# Shaping a Minibinder for a Moorena Chaperone

An arginine juts from one helix of our target, a charged side chain among oily leucines and a phenylalanine. The target is a molecular chaperone from Moorena, possibly just one domain of it, and our binder is a helical miniprotein of 87 residues.

Target sequence: MAITRSEHLPDLESVHRELNRRLTHFMNSDEGGFPGMTFMPYAEIEETPKAVYLRLEIPGMEAKDLDVELTEDSVCISGDRKSAARTKGRGMVRSELRYGKFKRVIPISAKINRNQVEAEYHNGMLKLTLPKG

Starting binder: NNEDKIEKLKKKLNGLKKEIEVDLSGKEDSPELRRFLERLFDVAFDLMVELIEKYKDDEGLSEEEKKEIVMYPMKLFKIIVKKLMKN

The predicted pose of the binder on its target:
Amino acid sequence: MAITRSEHLPDLESVHRELNRRLTHFMNSDEGGFPGMTFMPYAEIEETPKAVYLRLEIPGMEAKDLDVELTEDSVCISGDRKSAARTKGRGMVRSELRYGKFKRVIPISAKINRNQVEAEYHNGMLKLTLPKG
Amino acid sequence: NNEDKIEKLKKKLNGLKKEIEVDLSGKEDSPELRRFLERLFDVAFDLMVELIEKYKDDEGLSEEEKKEIVMYPMKLFKIIVKKLMKN
């Protein structure tokens, strides 16, 4: 059987996943935020010979409020998660939840067929299918 | 030998780190963004140093393959920074 995909070292995928894990951990630490990016959604990246699959955990939003931009070498996911607190100045809110603007950049080395990209947002999970081509 | 090649690569990484720090200080639109990107670079740098140590004695990969693996966090970091600094 002939392999027709661009063959790269398997270790590169594991390095990408480890970098992603470390960057996400840092971004969500007490030292990570800055104006315009107050949190970073967790992401899962899977690359196969035919497609790249992304899953991002972004609960508490609607699909229309999420922006997904595919560029030549990356996928950029952004949005603004608004607080739904009901105690408007009448009580103290204690929260471990993060709200505000975010932008997640995920590098993609494969060539993507832009005409066949699929996106689904359901139960707080954003799923992207990026067919190679 | 492998140790000499690894020390050369670490030296290159430290030089690249200084170049990036200079580039960020000279082009920042926001001091907060600059500090954030510098800290983000440190995450990638730390991973690269760990990869150097992991692969220094690996005999199943060529030197070119080892270099590609070790430098991969920097390649990814550059893509990320380019998009984060885009207006």
């Amino acid at each position: 059987m002939a392999i027709t995909r661009s063959e790269h070292l398997p270790d590169l995928e594991s390095v990408h996943r480890e970098l992603n894990r470390r960057l996400t951990h840092f971004m969500n630490s007490d030292e990570g935020g800055f104006p315009g990016m107050t949190f970073m959604p967790y992401a899962e990246i899977e690359e196969t010979p035919k497609a790249v699959y992304l899953r991002l955990e972004i609960p508490g939003m609607e699909a229309k409020d999420l922006d997904v931009e595919l560029t030549e070498d990356s996928v950029c996911i952004s949005g603004d998660r608004k607080s739904a607190a009901r105690t408007k100045g009448r009580g103290m809110v204690r929260s471990e939840l993060r709200y505000g603007k975010f932008k997640r950049v995920i590098p993609i080395s494969a060539k993507i067929n832009r005409n066949q990209v699929e996106a689904e947002y359901h139960n707080g999970m954003l799923k992207l299918t990026l067919p190679k081509g | 030998n492998n140790e000499d090649k690894i020390e050369k690569l670490k030296k290159k990484l430290n030089g690249l780190k200084k170049e990036i720090e200079v580039d960020l200080s000279g082009k920042e639109d926001s001091p907060e963004l600059r500090r954030f990107l510098e800290r983000l670079f440190d995450v990638a740098f730390d991973l690269m140093v760990e990869l150097i140590e992991k692969y220094k004695d690996d005999e199943g990969l060529s030197e070119e393959e080892k270099k590609e693996i070790v430098m991969y966090p920097m390649k990814l970091f550059k893509i990320i920074v380019k998009k984060l600094m885009k207006n």

Every structure and outcome here is computed by prediction, and none is measured in an assay. Each step changes the best design so far and is compared with it. Substitutions are always in the binder, whose second and third helices face the target.

## Step 1

We put methionine in place of both Val43 and Asp46. Val43 rests against target Arg22, Leu23 and Phe26, while Asp46 only grazes Arg22. Will the target be bound less tightly?

Result: Yes, far less tightly, by prediction. No reliable complex emerges. A long methionine may crowd the space that compact valine fills, but either substitution could be responsible. We keep the starting design.

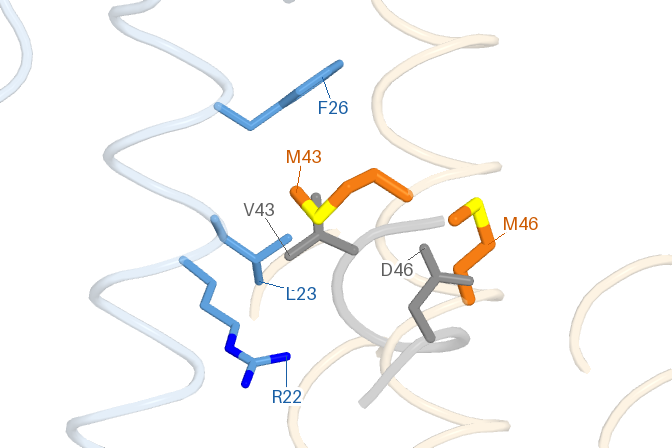
Methionine in place of Val43 and Asp46 near target Arg22, Leu23 and Phe26, with old side chains gray, new ones orange and target residues blue. These views use one predicted model apiece and draw its polar contacts as dashes; the description keeps to bonds found in a majority of the models.

## Step 2

Next comes lysine in place of Leu47, with serine in place of Glu68. Leu47 lies on target Glu18, Leu19 and Arg22; Glu68 just brushes target Leu9 and Leu12. Does this variant gain or lose affinity?

Result: It loses a great deal of predicted affinity and has no dependable pose. Lysine would bring positive charge beside target Leu19 and Arg22, a plausible problem, though the serine may contribute. Both are dropped.

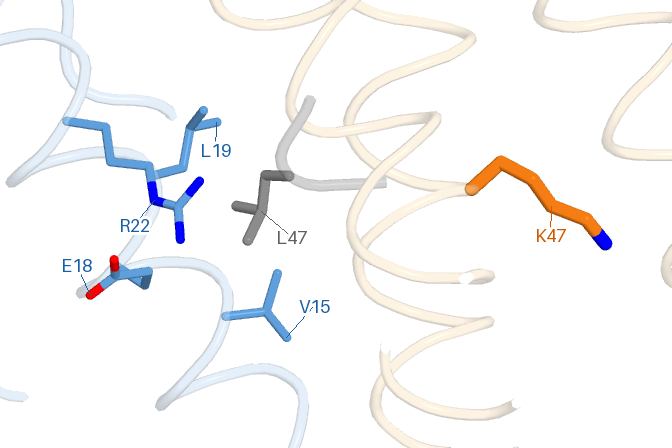
Lysine in place of Leu47, overlaid on the earlier pose, with target Val15, Glu18, Leu19 and Arg22.

## Step 3

Consider alanine in place of Ile80, which sits against Val105 and Pro107 on a target strand. Does the variant retain less affinity than the best design so far?

Result: Yes, it is predicted to retain less. Ala80 reaches only Pro107, and binder Lys83 loses its backbone hydrogen bond to target Lys103. A single methyl group probably leaves this hydrophobic patch underfilled. Isoleucine stays.

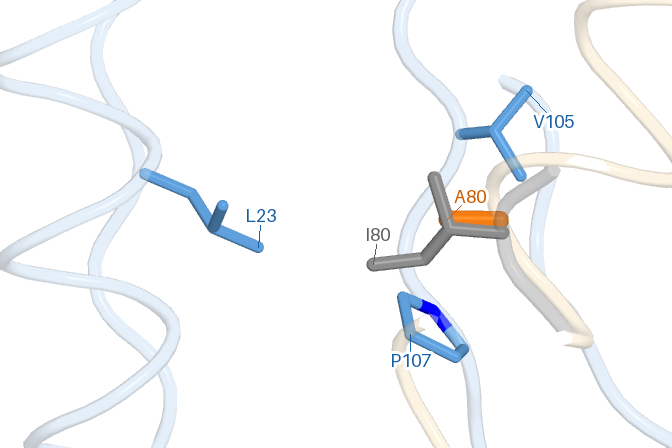
Alanine in place of Ile80, with target Leu23, Val105 and Pro107.

## Step 4

Now take tyrosine in place of Leu47 and phenylalanine in place of Ile80. The leucine touches target Glu18, Leu19 and Arg22, the isoleucine target Val105 and Pro107. Is binding up, down or flat?

Result: Flat, as modelled. Tyr47 adds target Val15, and Phe80 meets target Leu23, Met40 and Val105. However, binder Leu40 and Val43 lose Leu23, and the salt bridge from binder Lys83 to target Asp73 disappears. Gains and losses may cancel. Neither substitution is kept.

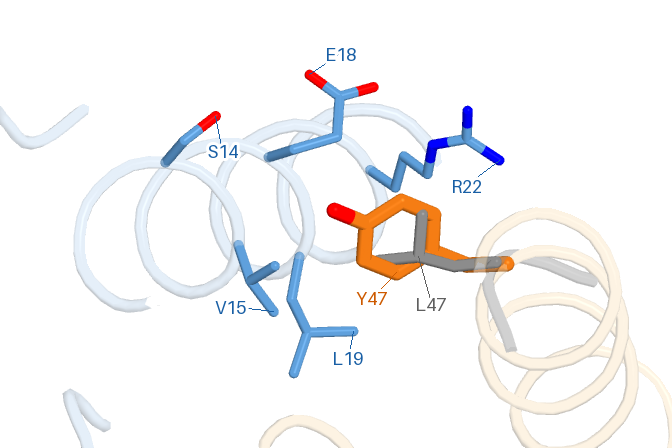
Tyrosine in place of Leu47, with target Val15, Glu18, Leu19 and Arg22.

## Step 5

We try tyrosine in place of Glu50 and histidine in place of Ile69. Glu50 forms a salt bridge with target Arg22, and Ile69 nestles against target Leu9, Asp11 and Leu12. What outcome should we expect?

Result: Binding is likely much impaired, and no trustworthy pose is found. The pair removes a charge partner and puts a polar ring among leucines; either could be costly. We discard both.

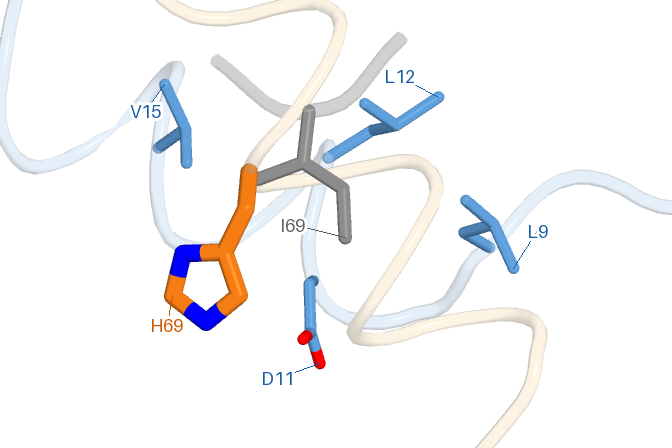
Histidine in place of Ile69, overlaid on the earlier pose, with target Leu9, Asp11, Leu12 and Val15.

## Step 6

Here we have phenylalanine in place of Leu40 and tyrosine in place of Leu47. Leu40 contacts target Leu23 and Phe26, and Leu47 target Glu18, Leu19 and Arg22. Will the target be bound less tightly?

Result: No, more tightly, the prediction says. Both rings keep the old contacts, with Phe40 adding target Met27 and Tyr47 adding target Val15. Broader side chains seem to cover the target helix more fully, although neither is tested alone. This becomes the best design so far.

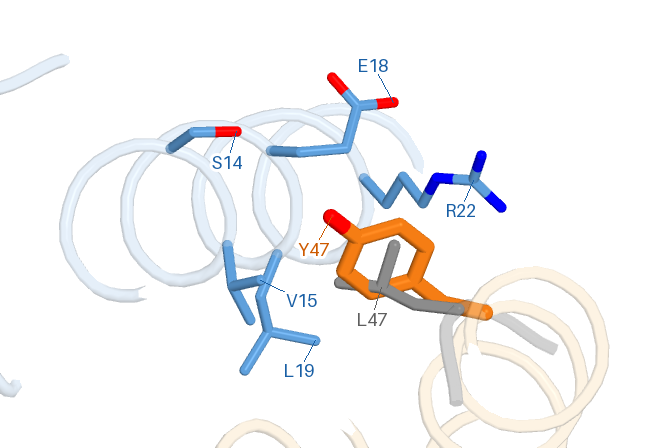
Tyrosine in place of Leu47, beside target Val15, Glu18, Leu19 and Arg22.

## Step 7

Take tyrosine in place of Leu33, with glycine in place of Ala44. Leu33 leans on Phe34 and Pro35 in a target loop, and Ala44 scarcely reaches target Leu19. Is affinity gained or lost?

Result: Predicted affinity falls sharply, with no credible complex. Glycine can destabilize a helix, and tyrosine may be too bulky beside the loop; we cannot separate the two. Neither goes forward.

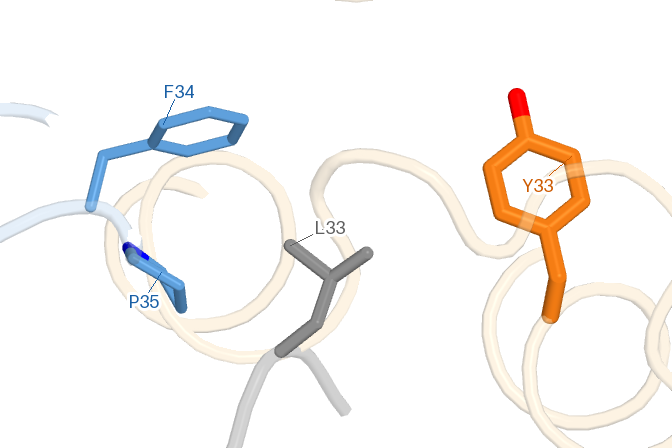
Tyrosine in place of Leu33, overlaid on the earlier pose, with target Phe34 and Pro35.

## Step 8

Now put asparagine in place of Lys83. The lysine lies along target Thr71, Ser74, Cys76 and Val105, makes a salt bridge with Asp73 and has a backbone hydrogen bond to Lys103. Does the variant retain less affinity?

Result: No, it is predicted to hold more. Asn83 hydrogen bonds to target Asp73 and Ser74 while keeping Cys76, Val105 and the backbone bond. Binder Lys82 takes over the salt bridge. A short amide apparently suits this partly polar surface, and the variant becomes the best design so far.

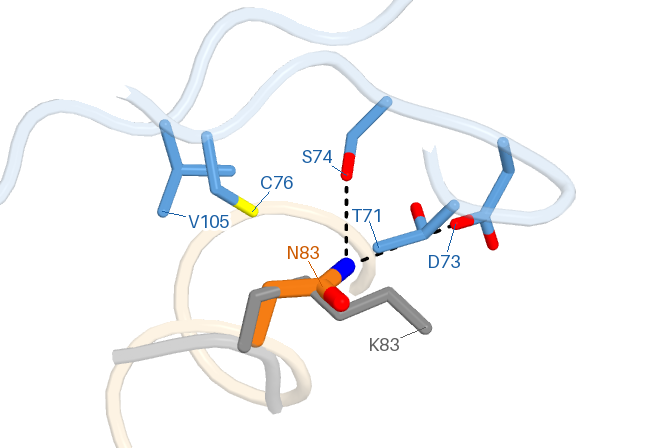
Asparagine in place of Lys83, with target Thr71, Asp73, Ser74, Cys76 and Val105.

## Step 9

Consider lysine in place of Ala44, whose methyl group makes only glancing contact with target Leu19. Does binding go up, go down or stay flat?

Result: Down, steeply, in the prediction, and no convincing pose remains. A residue with little contact can still face a tight space, and a long, charged side chain probably cannot fit beside this leucine. Alanine stays.

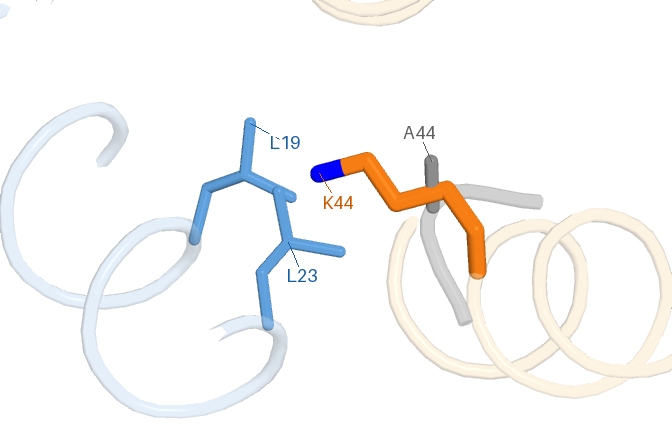
Lysine in place of Ala44, overlaid on the earlier pose, with target Leu19 and Leu23.

## Step 10

We put aspartate in place of Glu68, which now lies against target Leu9 and Leu12. What is the expected outcome?

Result: Binding is likely comparable. The shorter Asp68 only skims Leu12, while binder Glu65 loses target Leu9 and binder Ile69 loses Leu12. These particular peripheral contacts seem to count for little. We keep glutamate.

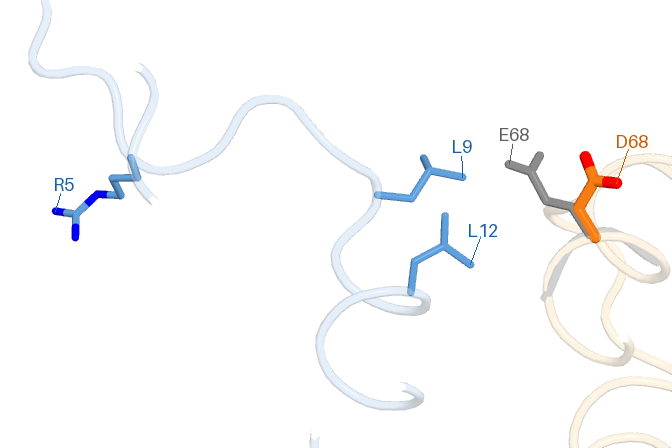
Aspartate in place of Glu68, with target Arg5, Leu9 and Leu12.

## Step 11

Try valine in place of Ile80, the residue covering target Val105 and Pro107. Will the target be bound less tightly?

Result: No, about equally tightly, as computed. Valine keeps both contacts, whereas alanine kept only one, suggesting that a branched hydrophobic side chain is enough here. With no gain, isoleucine remains.

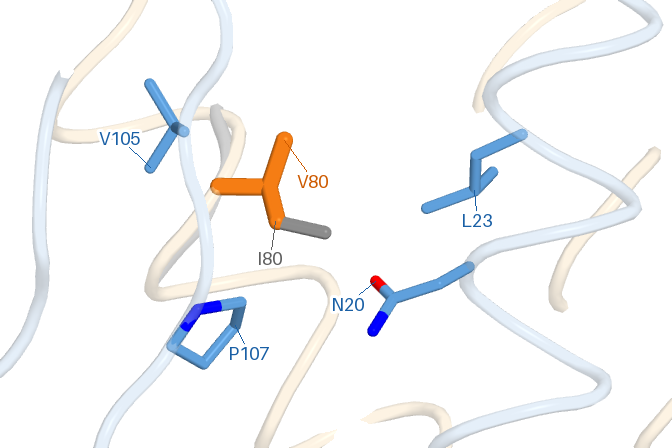
Valine in place of Ile80, with target Asn20, Leu23, Val105 and Pro107.

## Step 12

Next is tyrosine in place of Lys27, a binder loop residue with no lasting target contact. Does the variant gain or lose affinity?

Result: Neither; predicted affinity is conserved. Binder Glu32 picks up target Pro35, but Tyr27 finds no steady partner, which probably explains the lack of effect. The substitution is set aside.

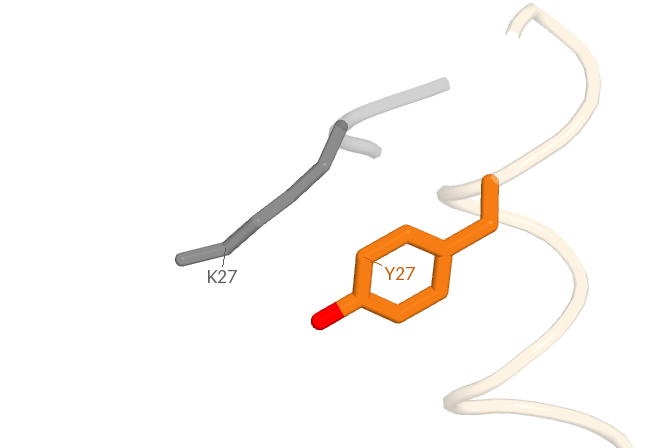
Tyrosine in place of Lys27, with the old binder overlaid on the new pose and no target residue near enough to draw.

## Step 13

We pair tyrosine in place of Lys27 with isoleucine in place of Val70, on the third helix. Neither original residue touches the target consistently. Does this variant retain less affinity?

Result: No, it is expected to retain about the same. Neither new side chain engages the target, so the extra carbon at position 70 seems immaterial. The best design so far stands.

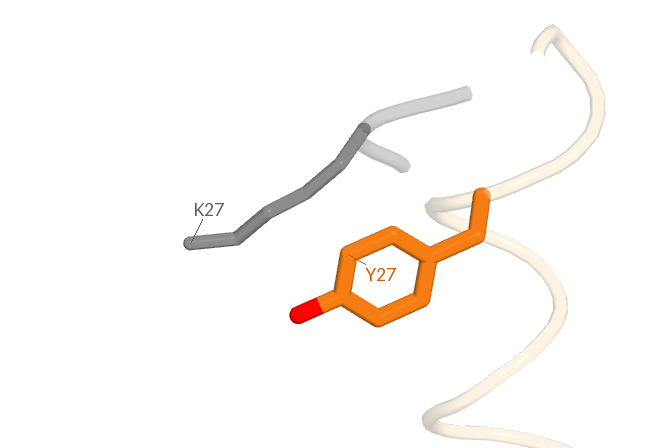
Tyrosine in place of Lys27, again with the old binder overlaid on the new pose and no target residue within drawing range.

## Step 14

Consider lysine in place of Arg39, which lies against target Phe26. Is binding up, down or flat?

Result: Flat, according to the prediction. Lys39 rests on the same ring. Both side chains offer a long carbon stem and a positive tip, which may make them interchangeable here. We keep arginine.

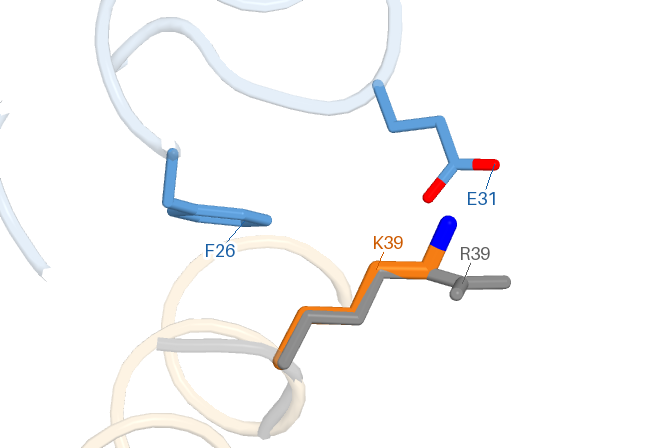
Lysine in place of Arg39, with target Phe26 and Glu31.

## Step 15

Now take leucine in place of Glu50 and phenylalanine in place of Leu76. Glu50 pairs with target Arg22, while Leu76 fits among target His16, Leu19 and Pro107. What should we expect?

Result: Binding is likely much impaired. The binder adopts a different pose, in which neither new residue holds a steady target contact. The lost salt bridge, crowding by the ring, or both could be the cause. Both substitutions are dropped.

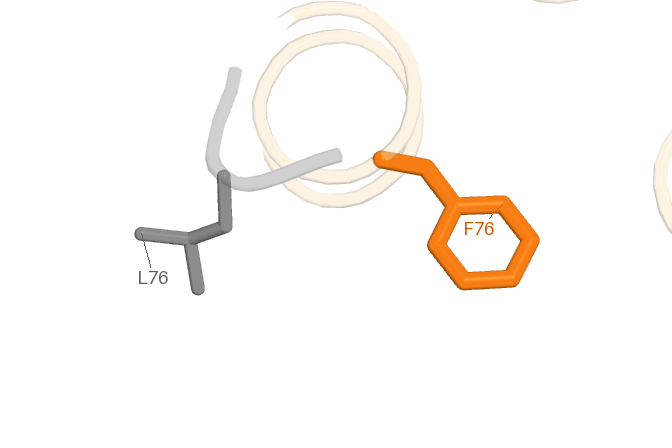
Phenylalanine in place of Leu76, with the old binder overlaid on the new pose and no target residue close enough to show.

## Step 16

We put tryptophan in place of Tyr72 and arginine in place of Ile79. Tyr72 contacts target Leu12 and Val15, and Ile79 target Asp73 and Pro107. Will the target be bound less tightly?

Result: Yes, much less tightly, as modelled. Yet both new residues keep the same partners, and binder Glu65 gains a hydrogen bond to target His8. The contacts do not explain this loss. Neither substitution is kept.

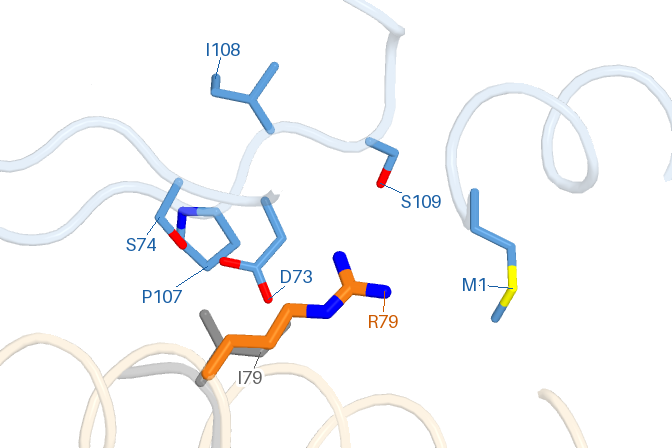
Arginine in place of Ile79, with target Asp73, Ser74, Pro107 and Ile108.

## Step 17

Here is tyrosine in place of Lys27, together with glutamate in place of Met71. Neither original residue has a stable target contact. Is affinity gained or lost?

Result: It is gained, by prediction. Tyr27 now settles against target Phe34, Gly36 and Met37, while Glu71 stays clear of the target. Elsewhere, binder Tyr55 loses its hydrogen bond to target Asp11 and meets Pro10. Since tyrosine alone made no difference, glutamate seems to matter indirectly, perhaps by shifting how the binder sits, though it is never tested alone. The pair gives us a new best design so far.

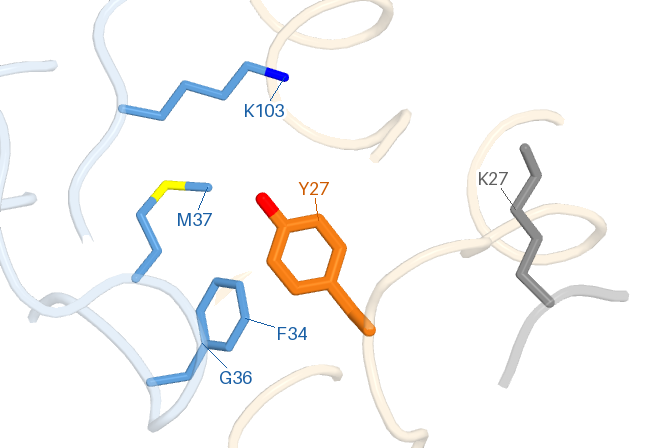
Tyrosine in place of Lys27, with the old binder overlaid on the new pose, beside target Phe34, Gly36 and Met37.

## Step 18

Take leucine in place of Phe40 and lysine in place of Tyr47. Phe40 covers target Leu23 and Phe26, and Tyr47 spans target Val15, Glu18, Leu19 and Arg22. Does the variant retain less affinity?

Result: Yes, far less is predicted. Leu40 keeps both partners and adds target Leu19. Lys47 touches Val15 and hydrogen bonds to target Ser14, but gives up Glu18, Leu19 and Arg22, and binder Tyr27 loses target Phe34 and Gly36. Step 2 also casts suspicion on lysine here, though neither step isolates it. We keep both rings.

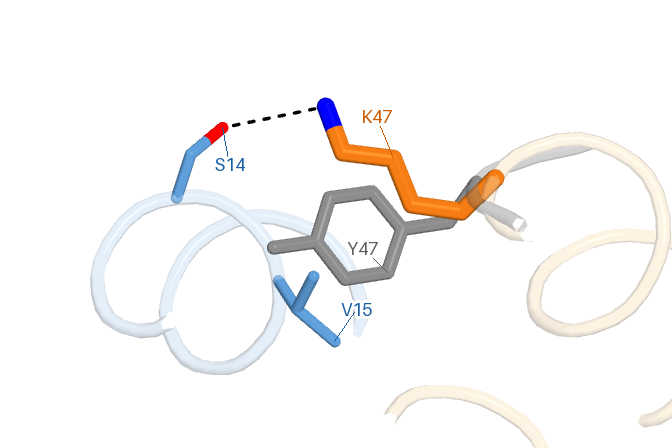
Lysine in place of Tyr47, with the old binder overlaid on the new pose, beside target Ser14 and Val15.

## What this target wants

The best design overall comes from step 17 and carries Tyr27, Phe40, Tyr47, Glu71 and Asn83. Its modelled interface is confident, and it is predicted to bind far better than the starting design.

Final binder: NNEDKIEKLKKKLNGLKKEIEVDLSGYEDSPELRRFLERFFDVAFDYMVELIEKYKDDEGLSEEEKKEIVEYPMKLFKIIVKNLMKN

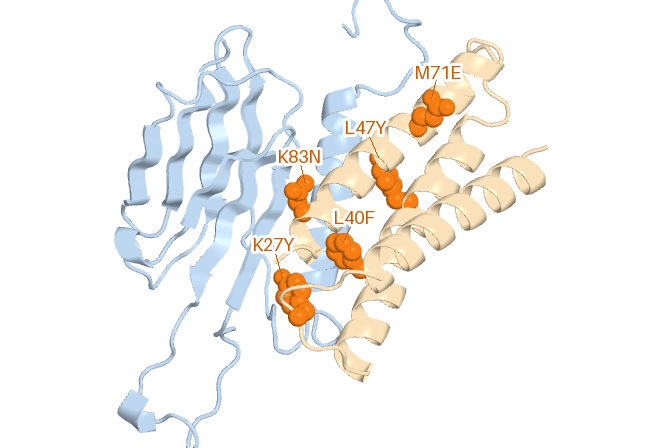
The whole final complex, with the target pale blue, the binder pale orange and side chains that differ from the start as orange spheres.

The predictions favor broad hydrophobic cover of the target helix from Val15 to Phe26. Binder Phe36, Phe40, Val43, Tyr47, Tyr72 and Leu76 supply it, with the rings at 40 and 47 helping as a pair. Glu50 provides a negative partner for target Arg22, and both variants that replace it fare badly, each alongside another substitution.

Against the target's strands, the predictions favor a hydrophobic residue larger than alanine at binder position 80, and asparagine over lysine at 83. In the final model, Asn83 keeps its packing and its backbone bond to target Lys103, though its bonds to Asp73 and Ser74 do not persist. Binder Tyr27 reaches the target's Phe34 loop when accompanied by Glu71, and conservative substitutions at 39 and 68 are tolerated.

The clearest things to avoid are lysine at binder position 44 and alanine at 80. Paired substitutions also advise caution with lysine at 47, glycine at 44, histidine at 69 and larger side chains at 33, 43, 72, 76 and 79.